A methionine lies amid the binding site on large ribosomal subunit protein uL13, offering a flexible, nonpolar side chain on a surface rich in arginine and lysine. A 72-residue minibinder is modelled against this site. All structures and binding outcomes here are computed predictions, not measurements.

The target sequence is MTVIDAKGLILGRLASSVAKQLLSGDEKVYIINAEKAIISGSRAATLREYRETRDRGATEFGPYFPKRPDRILKRTIRGMLPYKRARGRDAMSRLKVYVGVPYELKGAETTTIADADMRLLSSNKYVELGEVSQKMGSKF

The starting binder is DEDEEDTEETLKKTVEVMEYFGREPELPKNLEEFREFSEKIEKMMPSLPDDIKETFRGNLKQFRFLQFGTFE

Folding the sequences together gives this model.
Amino acid sequence: MTVIDAKGLILGRLASSVAKQLLSGDEKVYIINAEKAIISGSRAATLREYRETRDRGATEFGPYFPKRPDRILKRTIRGMLPYKRARGRDAMSRLKVYVGVPYELKGAETTTIADADMRLLSSNKYVELGEVSQKMGSKF
Amino acid sequence: DEDEEDTEETLKKTVEVMEYFGREPELPKNLEEFREFSEKIEKMMPSLPDDIKETFRGNLKQFRFLQFGTFE
Repeated sequence: MTVIDAKGLILGRLASSVAKQLLSGDEKVYIINAEKAIISGSRAATLREYRETRDRGATEFGPYFPKRPDRILKRTIRGMLPYKRARGRDAMSRLKVYVGVPYELKGAETTTIADADMRLLSSNKYVELGEVSQKMGSKF
Repeated sequence: DEDEEDTEETLKKTVEVMEYFGREPELPKNLEEFREFSEKIEKMMPSLPDDIKETFRGNLKQFRFLQFGTFE
């Protein structure tokens, strides 16, 4: 059992690292504080563009782009796995992602992913996944 | 064709694309640079099965939306 604290971890590196761990092992992986994962980039375009995309009826989302931070992070990890195949389905079955710290994991020892740490960013332009989720209308 | 997808070569290539996806700590700064990033990933995938290619394409769409607020 591995418990990863997503706070301050860059989304893409976190997701690829977790996907690799799921494919190479058989251990259960728990990710907590998903809302505190980091998305790098310009902040200037986020609020207005998210609102405009939603107002157009979201047909480009397909049926259901997730709005909750935990579901967004889980979907990002899924997108790095062959999830329609047996190996990928098995990997996803061993992954659980949470907003905050669930009661069952309070006091559990957590790990981090050094290669995903936001200190690796060369700029201070970033947002937390929770902020993006709230801009899309999520009440988590 | 689902069963053939677990060959050692297919798995190795899938991991290569996955690691490239997480290679840069910062995502591209604008939509033009994101297009270039997407093209690089597309060039890595010709030997992959279509279902795996579509998985990575969907993930590119998600990253674009998360960073720029658009799927286009």

That methionine, target Met80, meets binder Met18 and Phe21 from helix 1 and Phe56 and Phe63 from helix 3. Each variant mutates the baseline, the best binder so far, and is compared with it.

Assume L11K and F68P are introduced. Is binding predicted to drop? Yes, sharply, and no reliable pose emerges. Binder Leu11 in helix 1 rests against target Leu23 and Arg87, while binder Phe68 only grazes target Glu49. Lysine may be repelled by the arginine, and proline may distort helix 3. The baseline stays.

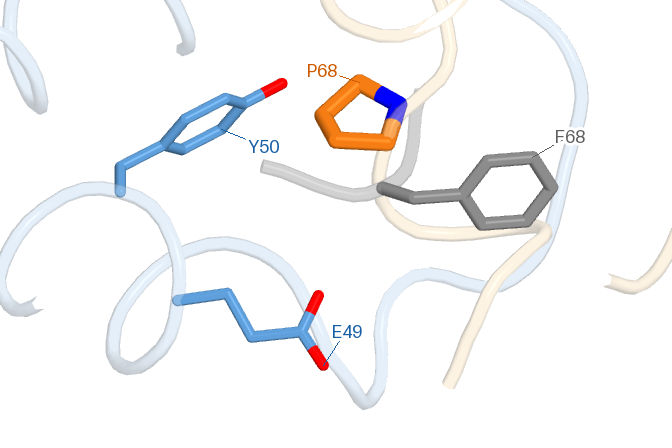
F68P is overlaid on the baseline pose near target Glu49 and Tyr50, with the old side chain gray, the new one orange and target residues blue. Dashes in these pictures mark polar contacts in a single prediction; only those that persist from model to model count as bonds in the text.

The R23Y/P49W variant is a better predicted binder than the baseline. Agree or disagree? Disagree; it fares far worse and is discarded. Binder Arg23 hydrogen-bonds through its backbone to target Arg13, and the binder's loop residue Pro49 lies against target Arg85. Bulky rings might crowd either spot, but there is no dependable model to check.

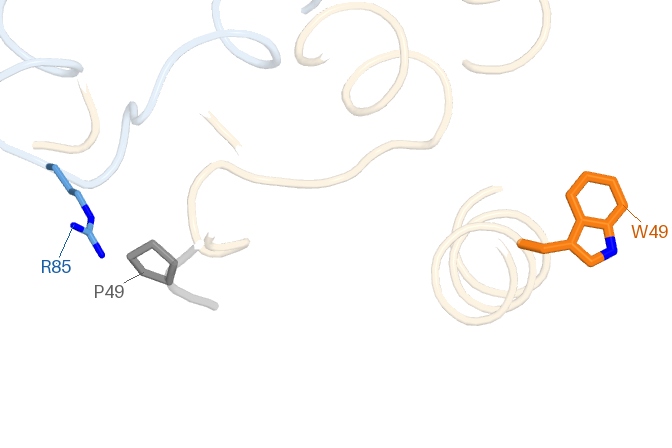
P49W is overlaid on the baseline pose beside target Arg85.

How would E19R, F56M, K61A and F71W change the interaction? They are predicted to weaken it greatly, so none is kept. Binder Glu19 forms a salt bridge with target Lys20, binder Phe56 covers target Met80, and binder Phe71 meets target Phe61 and Phe65. Binder Lys61 has no steady partner. Charge reversal is a plausible culprit, though four mutations and an uncertain pose prevent a verdict.

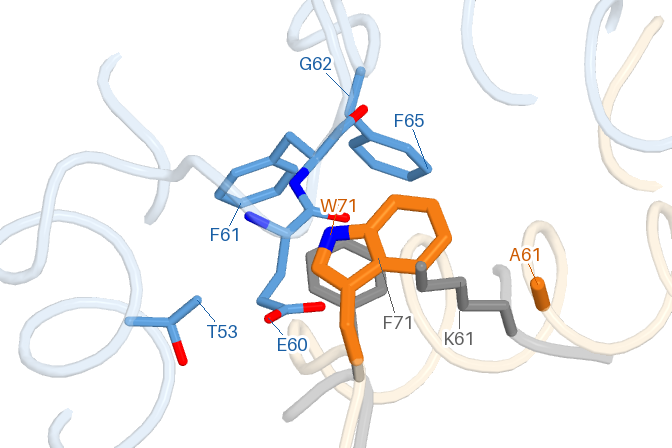
F71W and K61A are overlaid near target Thr53, Glu60, Phe61 and Phe65.

Suppose E19Y, I52Q, T55S and K61Y are made. Is binding predicted to fall? Yes, steeply, and the baseline stands. Tyrosine cannot keep the salt bridge to target Lys20. In helix 3, binder Ile52 touches target Pro82 and Arg85, and binder Thr55 touches target Gly79 and Tyr83. Polar glutamine and smaller serine may loosen that packing, although the variant cannot be placed reliably.

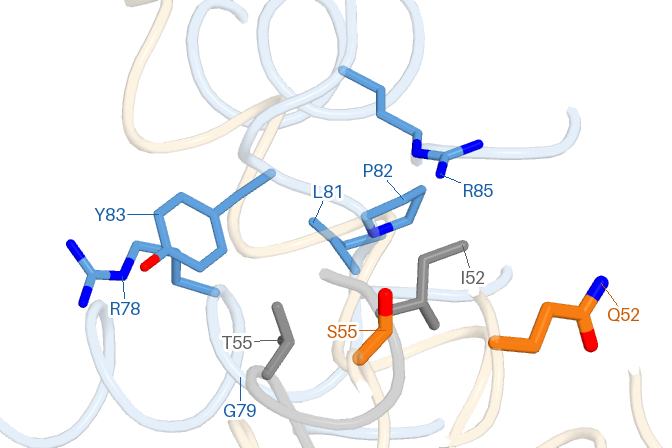
T55S and I52Q are overlaid near target Gly79, Pro82, Tyr83 and Arg85.

F21A with P25E improves predicted binding. Agree or disagree? Disagree; it is worse, and both are dropped. Binder Ala21 scarcely reaches target Met80, which the phenylalanine covers. At the end of helix 1, binder Glu25 gives up proline's packing against target Arg13 and Leu120, and the backbone bonds from binder Gly22 and Arg23 to that arginine disappear. Either mutation could be responsible.

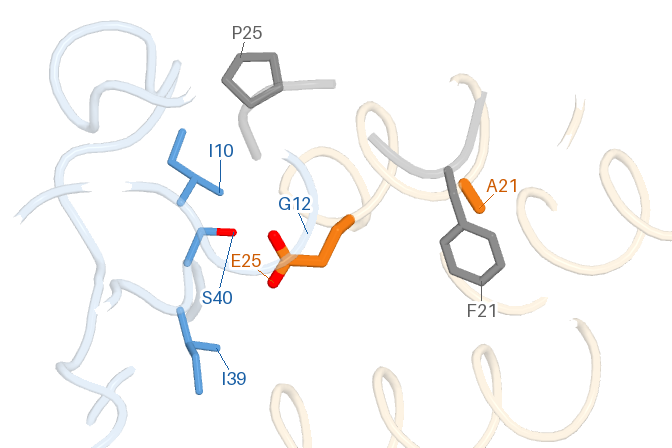
P25E and F21A appear with target Ile10, Gly12, Ile39 and Ser40, the old binder laid onto the new pose.

How would Q62L and T70A change the interaction? They are predicted to strengthen it, and both enter the baseline. In helix 3, binder Leu62 keeps glutamine's contacts with target Phe65 and Arg75 and adds target Thr76. The binder's loop residue Ala70 loses a faint touch on target Thr53. A nonpolar side chain beside the aromatic ring plausibly explains the gain, though the mutations are not separated.

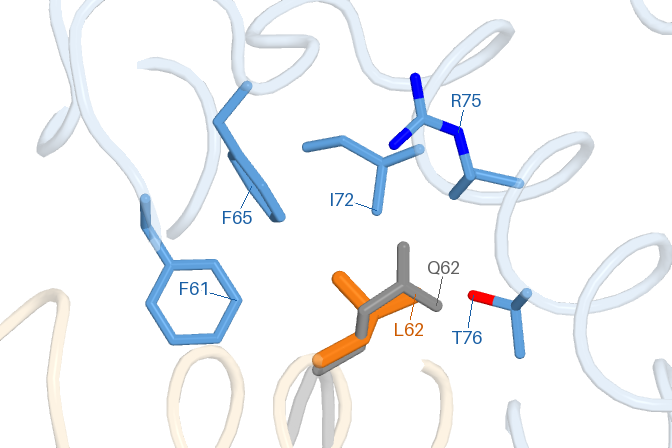
Q62L is shown among target Phe65, Ile72, Arg75 and Thr76.

Assume L31I and K61I are introduced. Is binding expected to drop? Yes, greatly, so neither stays. Binder Leu31 in helix 2 has no lasting target contact, while binder Lys61 now leans on target Phe61. Isoleucine branches close to the backbone and might strain either helix, but without a trustworthy pose the cause remains open.

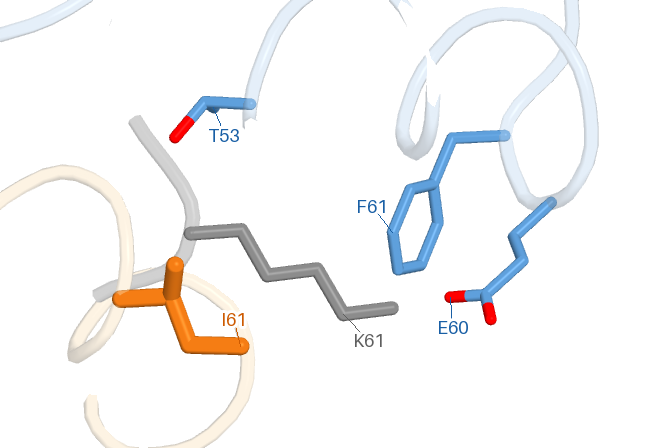
K61I is shown with target Thr53, Glu60 and Phe61.

The L11I/K43E/A70T variant beats the baseline in predicted binding. Agree or disagree? Agree, and all three carry forward. Binder Ile11 keeps leucine's partners, target Leu23 and Arg87, and binder Glu43 makes no steady contact. Restored binder Thr70 brushes target Thr53, and the neighbouring Gly69 regains a backbone hydrogen bond to it. Other contacts come and go, so no single mutation earns the credit.

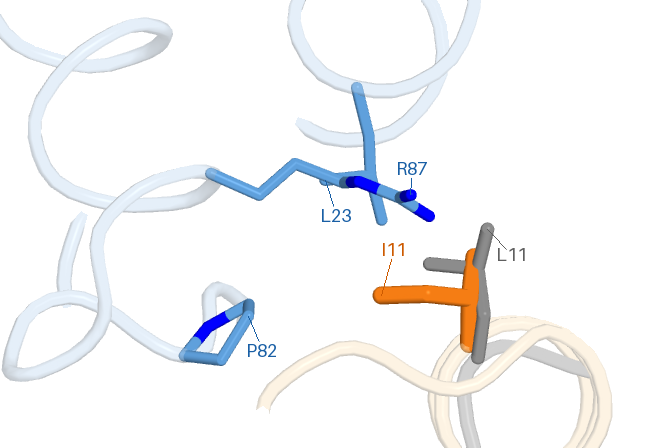
L11I is shown with target Leu23, Pro82 and Arg87.

How would P25V and Q67N change the interaction? They strengthen it in the model and join the baseline. Binder Val25 only skims target Gly12, giving up proline's packing. Binder Asn67 stays against target Ile39 but loses a hydrogen bond to target Ser40. Elsewhere, binder Gly22 now bonds backbone to backbone with target Arg13, and binder Asp6 pairs with target Arg85. The benefit may therefore be indirect.

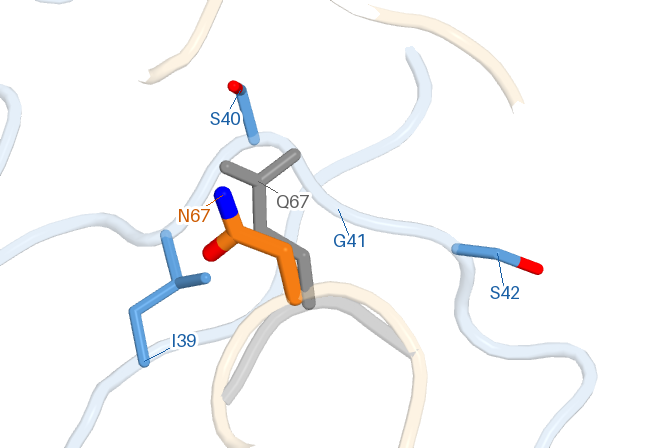
Q67N is shown beside target Ile39, Ser40 and Gly41.

Suppose G22D and T55A are made. Is binding predicted to fall? Yes, severely, and both are rejected. Binder Gly22 lets helix 1 approach the backbone of target Arg13, where aspartate may not fit. Alanine also trims the side chain lying against target Gly79 and Tyr83. No credible pose distinguishes these explanations.

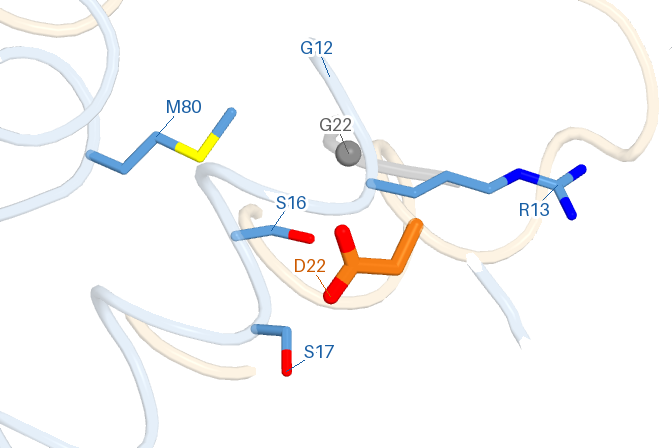
G22D is overlaid near target Gly12, Arg13, Ser16 and Met80.

F21W with L62Y makes a better predicted binder. Agree or disagree? Disagree; it is far worse, and the baseline holds. Binder Phe21 sits against target Met80, and binder Leu62 against target Phe65, Arg75 and Thr76. Tryptophan's bulk or tyrosine's hydroxyl may be hard to accommodate, but the modelled complex is too uncertain to say which.

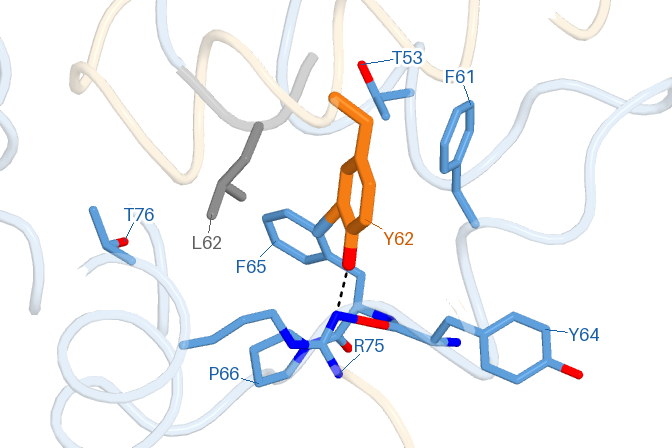
L62Y is shown among target Phe61, Phe65, Arg75 and Thr76.

How would E2L, E4V, E26P and D51V change the interaction? They are expected to weaken it drastically and are set aside. Binder Glu2 is unengaged, but Glu4 and Asp51 both form salt bridges with target Arg85. Binder Glu26 hydrogen-bonds from its loop to target Gly12 and Ser40. Removing four acids plausibly reduces attraction to this basic site, though no firm pose confirms it.

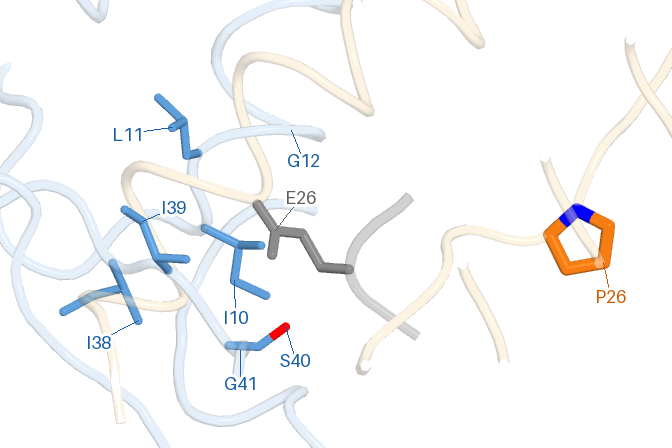
E26P is overlaid near target Ile10, Gly12 and Ser40.

Assume E26D and L62F are introduced. Is binding predicted to drop? No, it stays about level, and the baseline is retained. Binder Asp26 keeps some of glutamate's hydrogen bonds, while binder Phe62 adds target Pro66 and Ile72 to leucine's contacts. A ring evidently can fit here, although gains and losses may cancel.

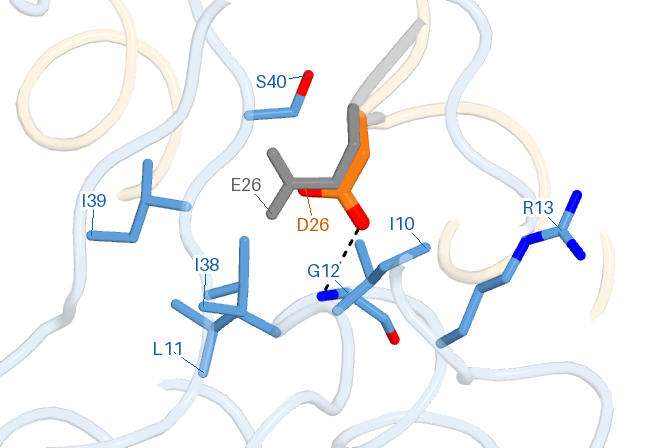
E26D is shown with target Ile10, Gly12, Arg13 and Ser40.

The E4R/T70E variant has stronger predicted binding than the baseline. Agree or disagree? Disagree; it is about equal and is not adopted. Binder Arg4 loses the salt bridge to target Arg85, and binder Glu70 approaches the like-charged target Glu49. Both look unfavorable, so these loop positions may be flexible enough to absorb them.

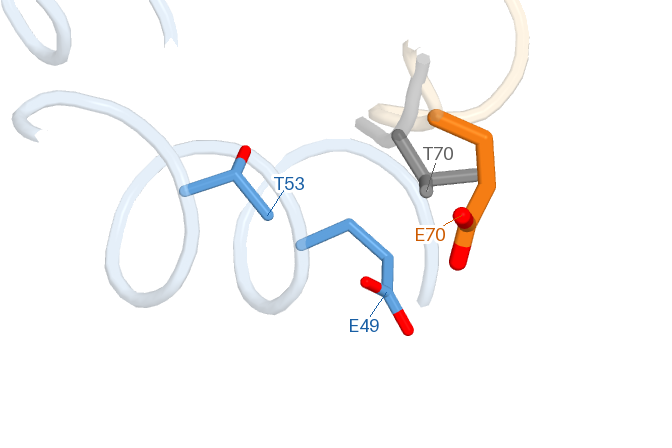
T70E is shown beside target Glu49 and Thr53.

How would E2P, T14I, E26A and N67Q change the interaction? They are predicted to strengthen it, and all four are kept. In helix 1, binder Ile14 settles against target Pro82, which threonine hardly reaches. Binder Ala26 retains only its backbone bond to target Ser40, binder Gln67 still meets target Ile39, and binder Pro2 stays unengaged. The added nonpolar packing is a likely contributor, though it is not isolated.

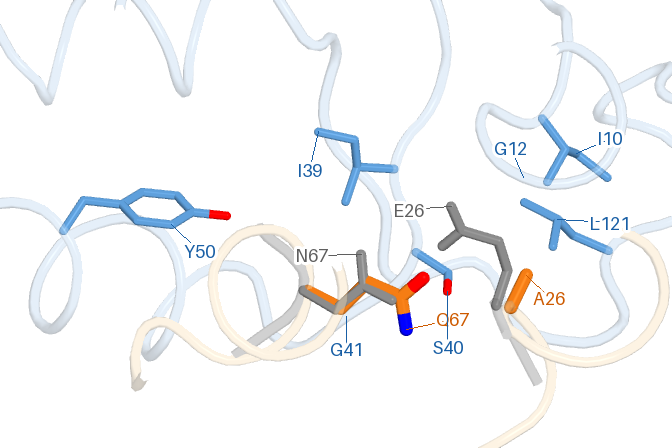
E26A and N67Q are shown with target Ile10, Gly12, Ile39 and Ser40.

Suppose E4D, D6R and F68Y are made. Is binding expected to fall? Yes, heavily, leaving no convincing pose and the baseline unchanged. Binder Glu4 and Asp6 now lack steady partners, and binder Phe68 merely grazes target Glu49. The contacts do not explain this result.

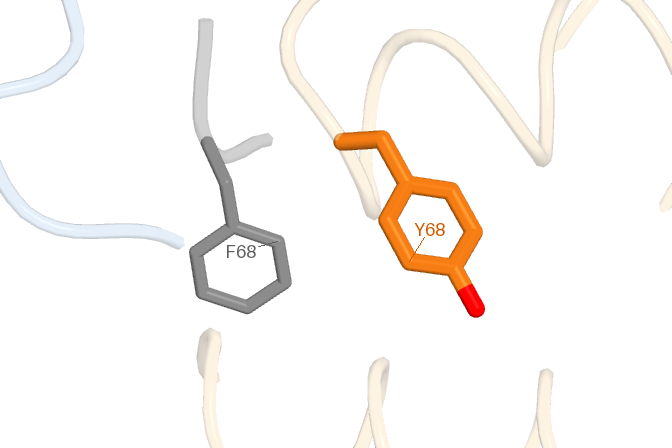
F68Y is overlaid on the baseline pose, with no target residue near enough to draw.

I11L with F71W improves on the baseline's predicted binding. Agree or disagree? Disagree; it is about the same, so neither is retained. Binder Leu11 keeps target Arg87 but loses target Leu23. In the terminal loop, binder Trp71 adds target Thr59 to target Thr53, Phe61 and Phe65. Both positions seem to tolerate similar hydrophobic side chains.

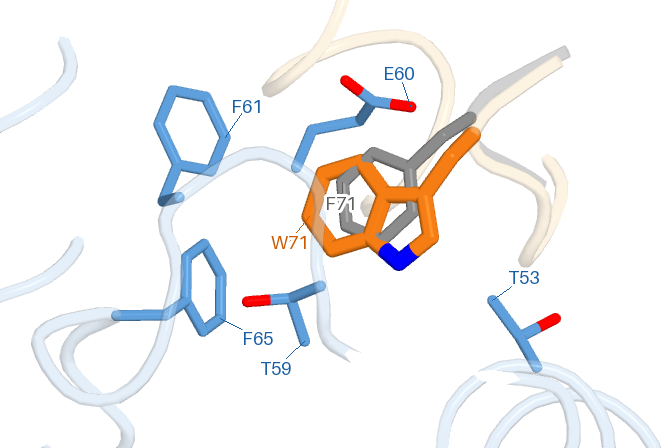
F71W is shown with target Thr53, Thr59, Phe61 and Phe65.

How would P2M and E19R change the interaction? They weaken predicted binding greatly and are discarded. Binder Pro2 has no steady contact, whereas binder Glu19 pairs with target Lys20. Arginine would put two positive charges together, making it the likelier cause, although the variant's pose is unresolved.

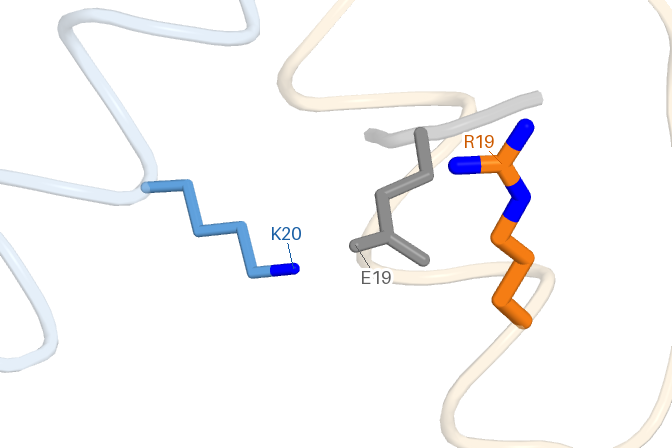
E19R is overlaid on the baseline pose beside target Lys20.

Assume P2R, E4L, F21M and Q67H are introduced. Is binding predicted to drop? Yes, by a wide margin, and the baseline remains. Binder Pro2 and Glu4 are unengaged, but binder Phe21 contacts target Met80 and binder Gln67 contacts target Ile39. Losing the phenyl ring or some net negative charge could matter; no reliable pose settles it.

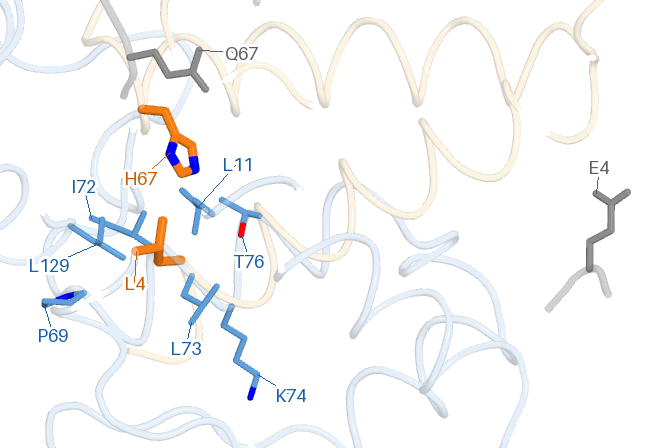
Q67H and E4L are overlaid near target Leu11, Pro69, Ile72 and Thr76.

The best design carries E2P, L11I, T14I, P25V, E26A, K43E and Q62L, and is predicted to bind far better than the start. Its sequence is DPDEEDTEETIKKIVEVMEYFGREVALPKNLEEFREFSEKIEEMMPSLPDDIKETFRGNLKLFRFLQFGTFE

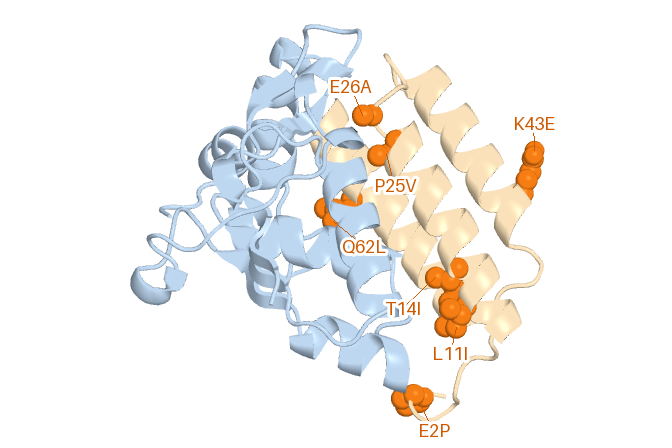
The final complex shows the target in pale blue and the binder in pale orange, with side chains that differ from the start as orange spheres.

The predictions favor two helices with nonpolar faces and well-placed acids. On binder helix 1, that means aliphatic residues at 11 and 14 for target Leu23 and Pro82, binder Met18 and Phe21 over target Met80, and glycine at 22 beside target Arg13. On binder helix 3, Ile52, Thr55 and Asn59 follow the target from Thr76 to Arg85. A hydrophobic residue at binder position 62, with binder Phe63, Phe65, Leu66 and an aromatic loop residue at 71, covers the patch around target Phe65, Ile72 and Thr76. Binder Glu8, Glu19 and Asp51 pair with target Arg87, Lys20 and Arg85, respectively. Several of these positions are never mutated, so their roles rest on modelled contacts alone.

Binder position 26 appears to need its backbone bond more than its side chain. Although the mutations always come in groups, the predictions argue against replacing binder Glu19, Phe21 or Gly22, shrinking binder Thr55, or stripping away several acids at once.